Client: Here are my bacterial target, an HTH LysR-type domain-containing protein, and an antibody Fv, numbered sequentially along each chain.

Target: MERDGATFLGTGRVVLLERIREHGSISRAARSMKMSYKHAWDLVDSMNRKSPDPLVITSKGGKGGGGARLTAAGEREVAAFWELQERFSAFLQAETK

Starting design: VH: QVQLVQSGAEVKKPGSSVKVSCKASGGSVLFLPISWVRQAPGQGLEWMGWIRAFIDSTNYAQKFQGRVIITADESSNTAYMELNSLKSEDTAVYYCAKQKHIIFDDPYLRVVTYLGIWGQGTMVTVSS VL: DIVLTQTPLSLPVSLGDQASISCRSSQSLLDSNGYNSLHWYLQKPGQSPKLLIYKVSNRASGVPDRFSGSGSGTDFTLKISRVEAEDLGVYFCSQPTGGYIYTFGAGTKLELK

Here is the predicted structure of the unmutated complex.
Amino acid sequence: MERDGATFLGTGRVVLLERIREHGSISRAARSMKMSYKHAWDLVDSMNRKSPDPLVITSKGGKGGGGARLTAAGEREVAAFWELQERFSAFLQAETK
Amino acid sequence: QVQLVQSGAEVKKPGSSVKVSCKASGGSVLFLPISWVRQAPGQGLEWMGWIRAFIDSTNYAQKFQGRVIITADESSNTAYMELNSLKSEDTAVYYCAKQKHIIFDDPYLRVVTYLGIWGQGTMVTVSS
Amino acid sequence: DIVLTQTPLSLPVSLGDQASISCRSSQSLLDSNGYNSLHWYLQKPGQSPKLLIYKVSNRASGVPDRFSGSGSGTDFTLKISRVEAEDLGVYFCSQPTGGYIYTFGAGTKLELK
């Protein structure tokens, strides 16, 4: 169940953000999820455009290559997503359905 | 309210293994990291590792790498910590703890992470 | 690796005393925004630890204002203005490091004289 007003952050996007944090690279994050680099980049671009502040920043490519990391806003969105899942789980456990 | 209830005390011999359970209620073992922390008698707290069950990821403190296995089972809503090749210095109370967050509206403030929900602890005694 | 050194390890007090507990870090805890990720937990006798102070000086929910934290960089202090019986126990400073690893000080036992 997804909340109204979400920035299209479903499970797949949040896991991508976490893999970027872990690997420091969109390319390596995509490989860890068996996702194409183009698809991963499109998801990152989409998330950044739809957020008031960028969630992922990339370092400039050049000698030694580039990298990627989460901003404070990116870390916030990841934490908020998992806290929301926890709250939903608790709510569903409390309901008689 | 989320609660973590751990399995009972155990007495073990050196060289054996122990597996401590941590059952969640009022919440899930899947979404927030579950850490294991131990406390030898009269001593401080020592972080052992965590599991992030939903993304199938674990992280172990270097001291315990190769001896500790942390798992989770969604159907029983239970996390487990197994410690192998037990020694007398492994005598301790073992806690599971769920990570929690304090999240600010200001995007320049980093999220605060802390161990917010603790099980009651499981005494493991290693002696002959 | 960051090491947190607490002093004293044992702090005998009488009720109503002021108490002061130090935590020193082997490396600066300032992040890129100038904030320190140093937290304090209290473990009362026979209980699990509970968060007391987060980010150096912010009291967790329900923590009385007789508790205050201060410090920056490598040197941090927890103060209790008037010790009450329910304040007895072991105080730990702690830092989450990268990857949500937790480092703890050895603890300071606040106990009656």
């Amino acid at each position: 169940m997804e909340r109204d007003g979400a920035t299209f952050l479903g499970t797949g996007r949040v896991v991508l953000l976490e893999r970027i944090r872990e690997h420091g690279s969109i390319s390596r994050a995509a490989r860890s999820m068996k996702m194409s680099y183009k698809h991963a980049w499109d998801l990152v671009d989409s998330m950044n455009r739809k957020s008031p502040d960028p969630l992922v920043i990339t370092s400039k490519g050049g000698k030694g290559g580039g990298g990627a990391r989460l901003t404070a806003a990116g870390e916030r969105e990841v934490a908020a997503f998992w806290e929301l899942q926890e709250r939903f789980s608790a709510f569903l456990q409390a309901e008689t359905k | 309210q989320v609660q973590l209830v751990q399995s009972g005390a155990e007495v073990k011999k050196p060289g054996s293994s122990v597996k401590v359970s941590c059952k969640a209620s009022g919440g899930s073992v899947l979404f927030l990291p579950i850490s294991w922390v131990r406390q030898a008698p009269g001593q401080g707290l020592e972080w052992m590792g965590w599991i992030r069950a939903f993304i199938d990821s674990t992280n172990y403190a270097q001291k315990f790498q190769g001896r500790v296995i942390i798992t989770a089972d969604e159907s029983s809503n239970t996390a487990y910590m197994e410690l192998n090749s037990l020694k007398s210095e492994d005598t301790a109370v073992y806690y599971c703890a769920k990570q929690k967050h304090i999240i600010f509206d200001d995007p320049y403030l980093r999220v605060v992470t802390y161990l917010g929900i603790w099980g009651q602890g499981t005494m493991v005694t290693v002696s002959s | 690796d960051i090491v947190l050194t607490q002093t004293p390890l044992s702090l005998p007090v009488s009720l109503g005393d002021q108490a002061s507990i130090s935590c020193r870090s082997s490396q600066s805890l300032l992040d890129s925004n100038g904030y320190n990720s140093l937290h304090w937990y209290l473990q009362k006798p026979g209980q699990s630890p509970k968060l007391l102070i987060y980010k150096v000086s912010n009291r967790a929910s329900g923590v009385p204002d007789r508790f205050s934290g201060s410090g920056s960089g490598t040197d941090f202090t927890l103060k209790i203005s008037r010790v009450e019986a329910e304040d007895l126990g072991v105080y730990f400073c702690s830092q989450p490091t990268g990857g949500y690893i937790y480092t703890f000080g050895a603890g300071t036992k606040l106990e009656l004289k």

How does the antibody sit?

Consultant: All structures and binding effects here are computed, not measured. The heavy chain lies along a target helix. Heavy F31, L32, F54 and I55 surround target W82, while heavy K98 and K100 form salt bridges with target E86 and E83. Heavy H101 hydrogen-bonds to E83, and the backbone of heavy G26, G27 and S28 bonds to Q93 and E86. On a neighboring helix, heavy R52 pairs with target E18 and light Y100 meets R21.

Client: What happens with heavy S28N+L32Y+K98R?

Consultant: It comes out far behind the start in the prediction. All the original residues touch target E86, so that patch may be disrupted, but the variant has no reliable pose to show how.

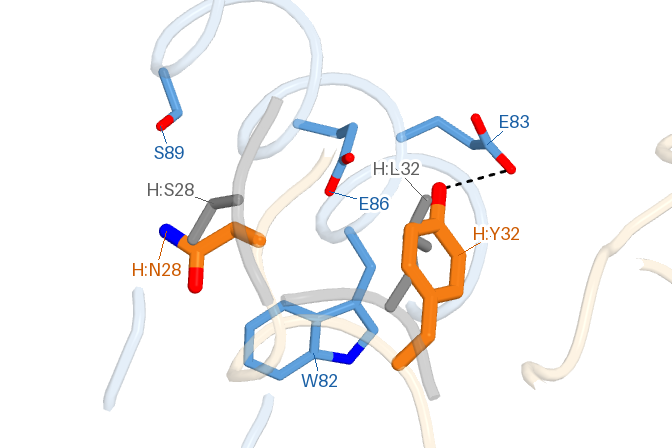
Heavy L32Y and S28N near target W82, E83, E86 and S89, with old side chains gray, new ones orange and target residues blue. Only one of the repeated predictions is pictured each time, with dashes for its possible hydrogen bonds; the discussion ignores those that don't recur across predictions.

Client: And heavy G27R+F31L+H101N?

Consultant: The prediction puts it far behind too. The replaced residues contact target Q93, W82 and E83 respectively, but the new placement is too uncertain to blame any one mutation.

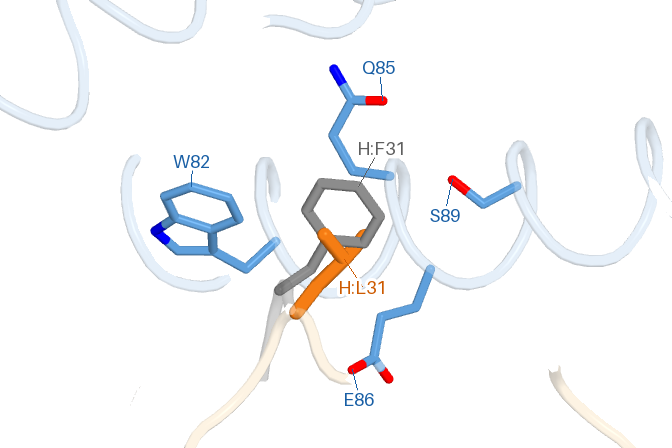
Heavy F31L beside target W82, Q85, E86 and S89.

Client: What about heavy R52T+H101V+D105W?

Consultant: Far behind again, with no dependable pose. Threonine cannot keep the salt bridge to target E18, and valine's side chain cannot hydrogen-bond to E83; either might matter.

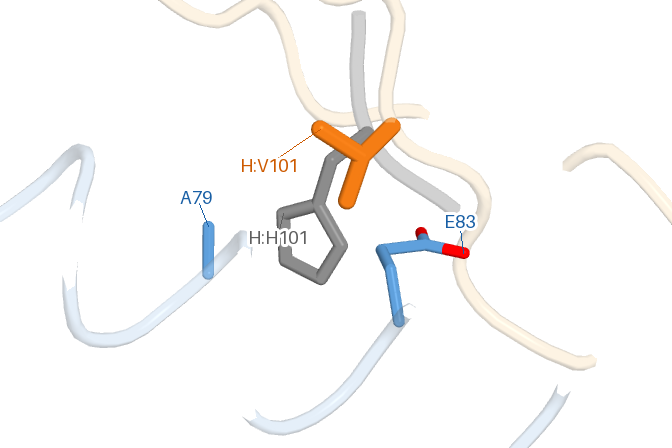
Heavy H101V, laid onto the earlier pose, with target A79 and E83.

Client: Heavy L32F alone?

Consultant: It comes out behind in the prediction. Leucine packs against target W82, E83 and E86, whereas phenylalanine keeps only E86. The heavy S28 bond to E86 and K100 bridge to E83 also disappear, suggesting the rigid ring fits poorly.

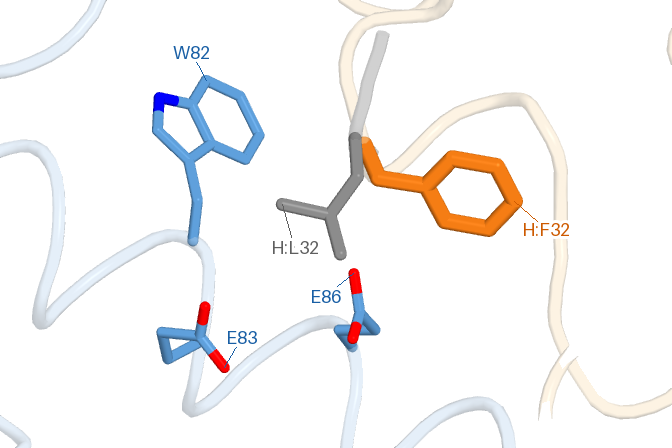
Heavy L32F with target W82, E83 and E86.

Client: Heavy K98G?

Consultant: This design falls far behind and has no trustworthy pose. Glycine removes the salt bridge to target E86, which probably anchors the interface, though it may also loosen the loop.

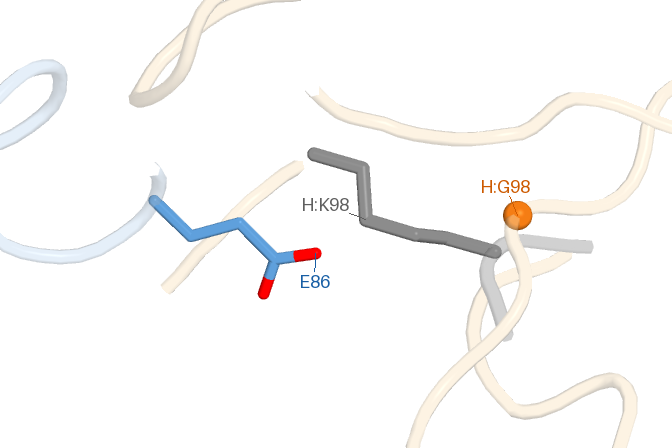
Heavy K98G opposite target E86.

Client: How does heavy G26E+L32F+R110S fare?

Consultant: It lands behind in the prediction. Heavy E26 loses glycine's backbone bond to target Q93, F32 gives up W82 and E83, and S110 only grazes A72, where arginine packs.

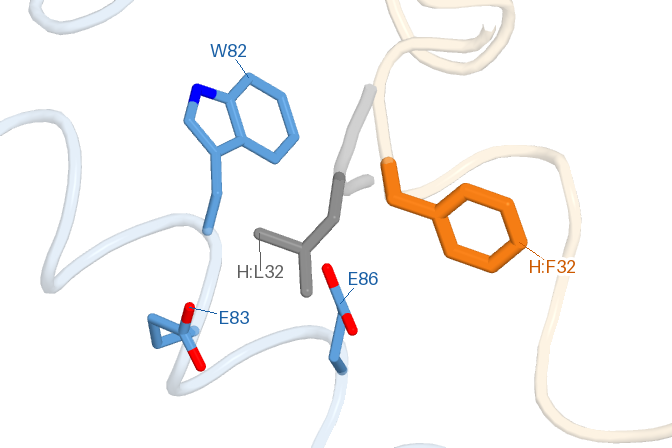
Heavy L32F near target W82, E83 and E86.

Client: Heavy F54M+I55T+H101E?

Consultant: It comes out level, so the start remains the best design so far. Heavy M54 and T55 still cover target W82, although M54 loses T11. Heavy E101 trades histidine's hydrogen bonds for a like charge near target E83, and the contacts don't explain why that is tolerated.

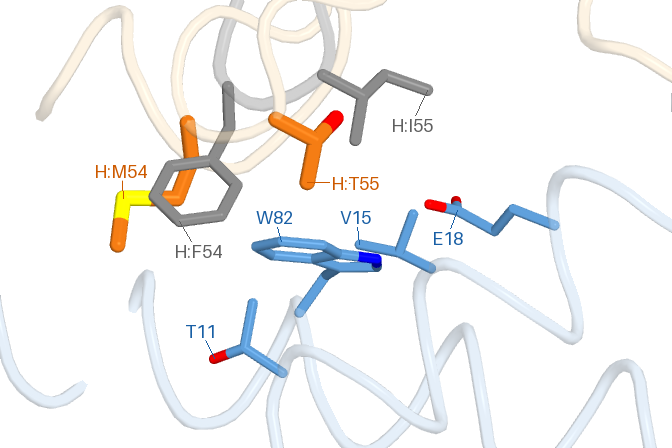
Heavy I55T and F54M with target T11, V15, E18 and W82.

Client: Light G99L?

Consultant: It comes out ahead in the prediction and is carried forward. Glycine makes no lasting contact, while leucine packs against target E22, presumably along the nonpolar stem of that glutamate. Light Y100 also gains a hydrogen bond to target E18, so both may contribute.

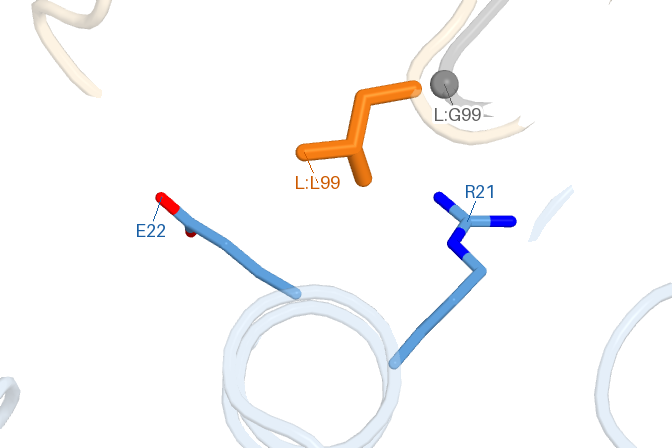
Light G99L beside target R21 and E22.

Client: Heavy L32F+F104Y+D105Y?

Consultant: The prediction leaves it far behind the best design so far, now the light G99L variant. Heavy F32 again keeps only target E86, and heavy G26, G27 and S28 lose their backbone bonds. Neither tyrosine adds a firm contact.

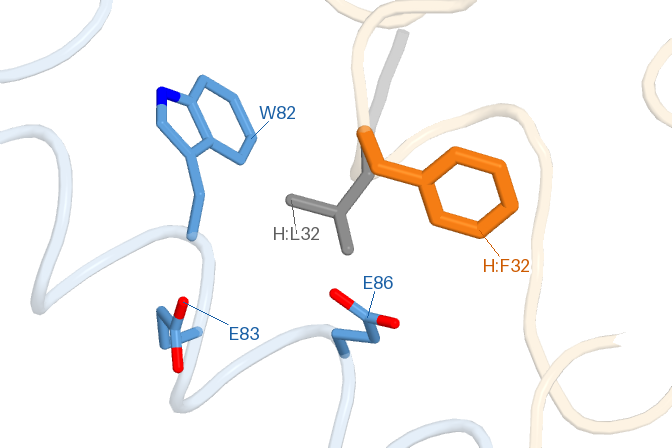
Heavy L32F facing target W82, E83 and E86.

Client: Heavy G27L+S28D+F54H?

Consultant: That one comes out behind. Heavy L27 loses the backbone bond to target Q93, D28 bonds to S89 instead of E86, and H54 keeps W82 but loses T11. Their separate effects are unclear.

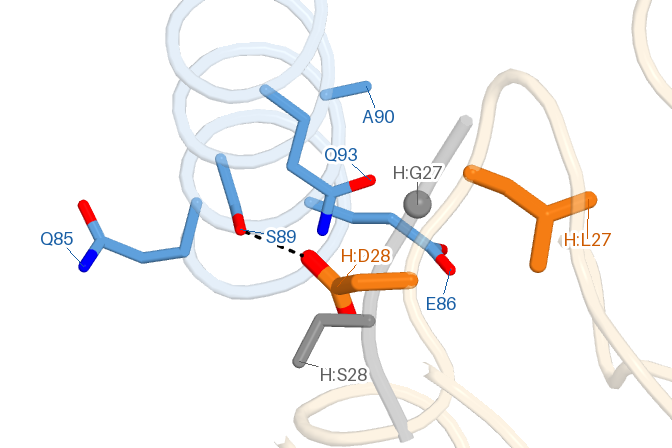
Heavy S28D and G27L with target Q85, E86, S89, A90 and Q93.

Client: Heavy L32F alone on this background?

Consultant: It trails far behind in the prediction. Packing against target W82 and E83 is lost again, along with the backbone bonds from heavy G26 and S28. New contacts from heavy I55 and R110 apparently cannot compensate.

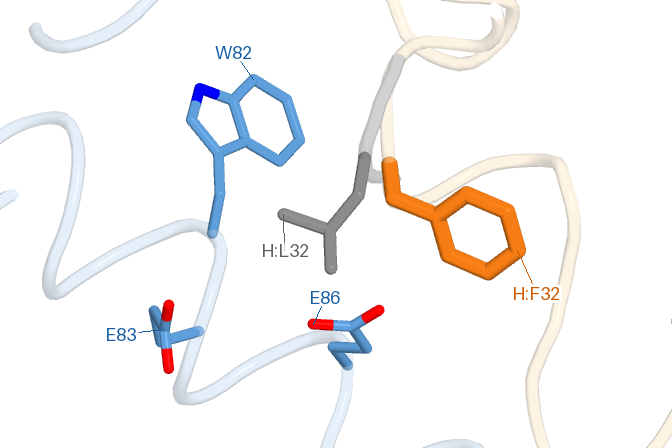
Heavy L32F alongside target W82, E83 and E86.

Client: Heavy G27A?

Consultant: The prediction places it behind. Alanine keeps the bond to target Q93, but heavy S28 switches from E86 to S89, and heavy L32 loses W82 and E83. Even a methyl group seems to shift this loop, perhaps because glycine permits backbone angles that alanine resists.

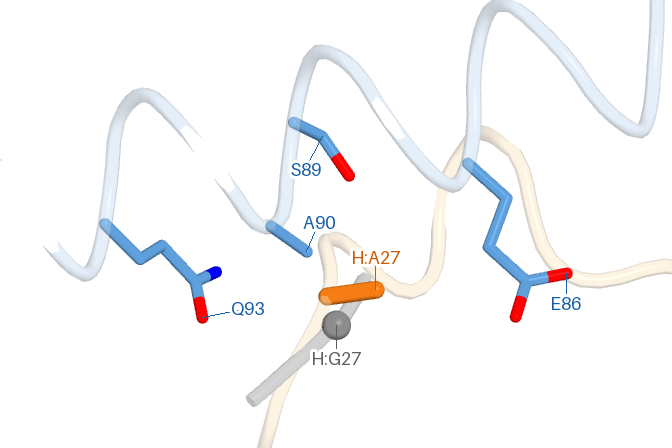
Heavy G27A near target E86, S89, A90 and Q93.

Client: Heavy D105Y+R110S with light G98R?

Consultant: Together they come out ahead in the prediction, and all are kept. Heavy Y105 packs against target R76, and light R98 packs against R21 and hydrogen-bonds to its backbone; neither predecessor holds a steady contact. Heavy S110 gives up the salt bridge that arginine makes to target E75 in the preceding best. The added contacts plausibly outweigh that loss, but no mutation can be credited alone.

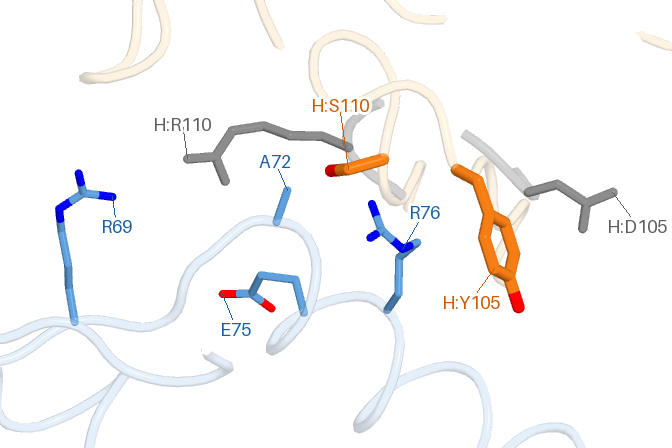
Heavy R110S and D105Y with target R69, A72, E75 and R76.

Client: Heavy V29I+L32F+H101N?

Consultant: It comes out far behind the updated best design so far. Heavy I29, like valine, has no steady contact, and F32 loses target W82 and E83. Heavy N101 keeps a hydrogen bond to E83 but loses the packing and backbone bond there.

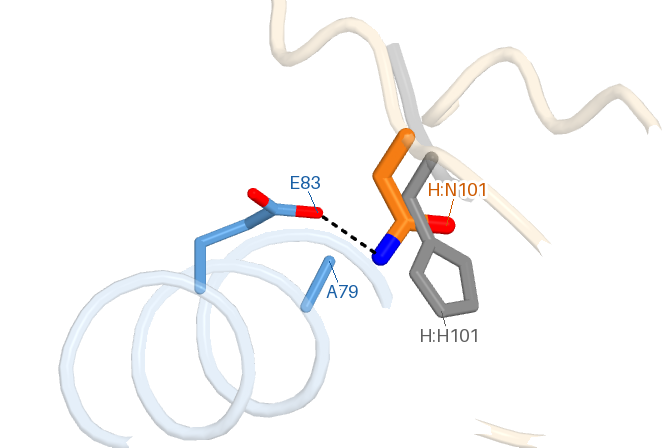
Heavy H101N with target A79 and E83.

Client: And heavy L32F by itself here?

Consultant: Far behind in the prediction. The ring again touches only target E86, while the heavy S28 bond and K100 salt bridge vanish. The recurring pattern suggests this site suits leucine's smaller, branched shape.

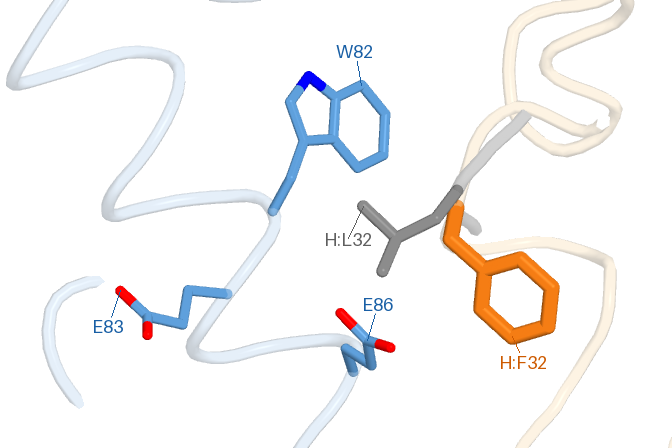
Heavy L32F next to target W82, E83 and E86.

Client: Heavy S110G+V111Q with light Y100Q?

Consultant: This design also ends up far behind. Heavy G110 and Q111 keep their predecessors' contacts, but light Q100 merely packs against target R21, where tyrosine hydrogen-bonds. Heavy F31 and L32 both lose W82, hinting at a wider shift.

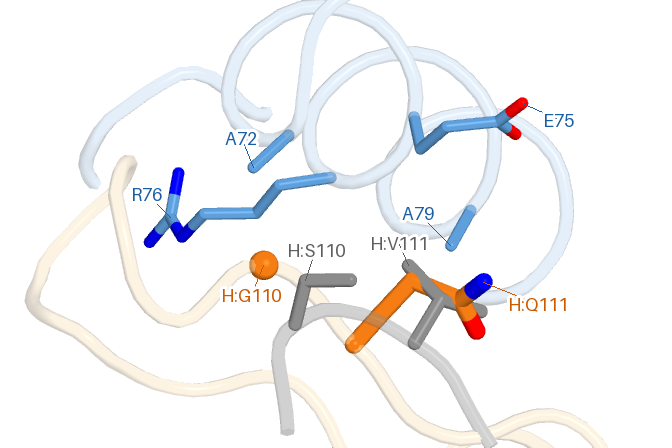
Heavy V111Q and S110G with target A72, E75, R76 and A79.

Client: Light S32D+N33S+L99H?

Consultant: It comes out behind in the prediction. Light D32 loses a faint touch on target R69, position 33 stays out of contact, and H99 packs against E22 as leucine does. The contacts offer little explanation.

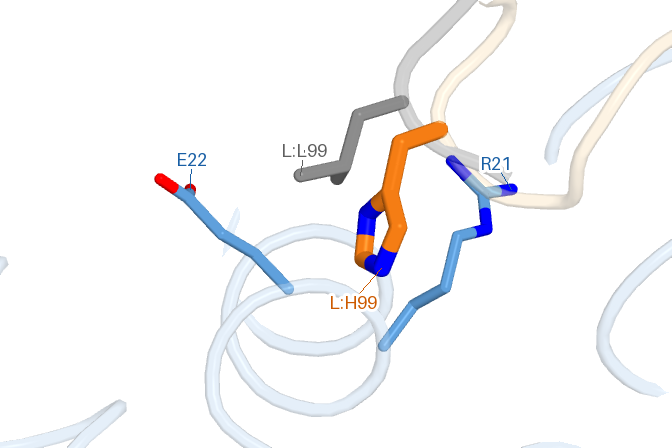
Light L99H beside target R21 and E22.

Client: Which design is best overall?

Consultant: The one carrying heavy D105Y+R110S and light G98R+G99L. It comes out far ahead of the start in the prediction, with a confidently modelled interface.

Its sequence: VH: QVQLVQSGAEVKKPGSSVKVSCKASGGSVLFLPISWVRQAPGQGLEWMGWIRAFIDSTNYAQKFQGRVIITADESSNTAYMELNSLKSEDTAVYYCAKQKHIIFYDPYLSVVTYLGIWGQGTMVTVSS VL: DIVLTQTPLSLPVSLGDQASISCRSSQSLLDSNGYNSLHWYLQKPGQSPKLLIYKVSNRASGVPDRFSGSGSGTDFTLKISRVEAEDLGVYFCSQPTRLYIYTFGAGTKLELK

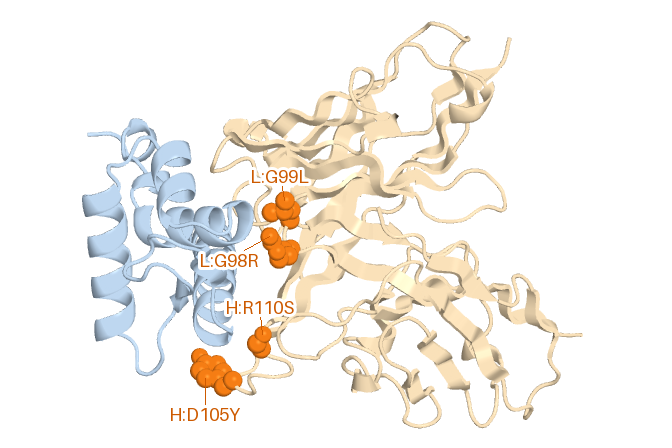
The final complex, target pale blue and binder pale orange, with side chains that differ from the start as orange spheres.

Client: So what does this target want from a binder?

Consultant: The predictions favor nonpolar cover around target W82, from heavy F31, L32, F54 and I55, and positive charges facing E86 and E83, from heavy K98 and K100. Heavy H101 adds hydrogen bonds to E83, although a design changing positions 54, 55 and 101 together holds level. Heavy I103 and V111 supply nonpolar packing around target R76 and A79.

On the neighboring helix, the predictions favor leucine at light 99 against target E22, alongside the retained heavy R52 bridge to E18 and light Y100 bond to R21. Arginine at light 98 and tyrosine at heavy 105 add contacts with target R21 and R76, but are supported only as a package with heavy S110.

The clearest changes to avoid, each predicted to hurt binding on its own, are phenylalanine at heavy 32, alanine in place of heavy G27, and glycine in place of heavy K98.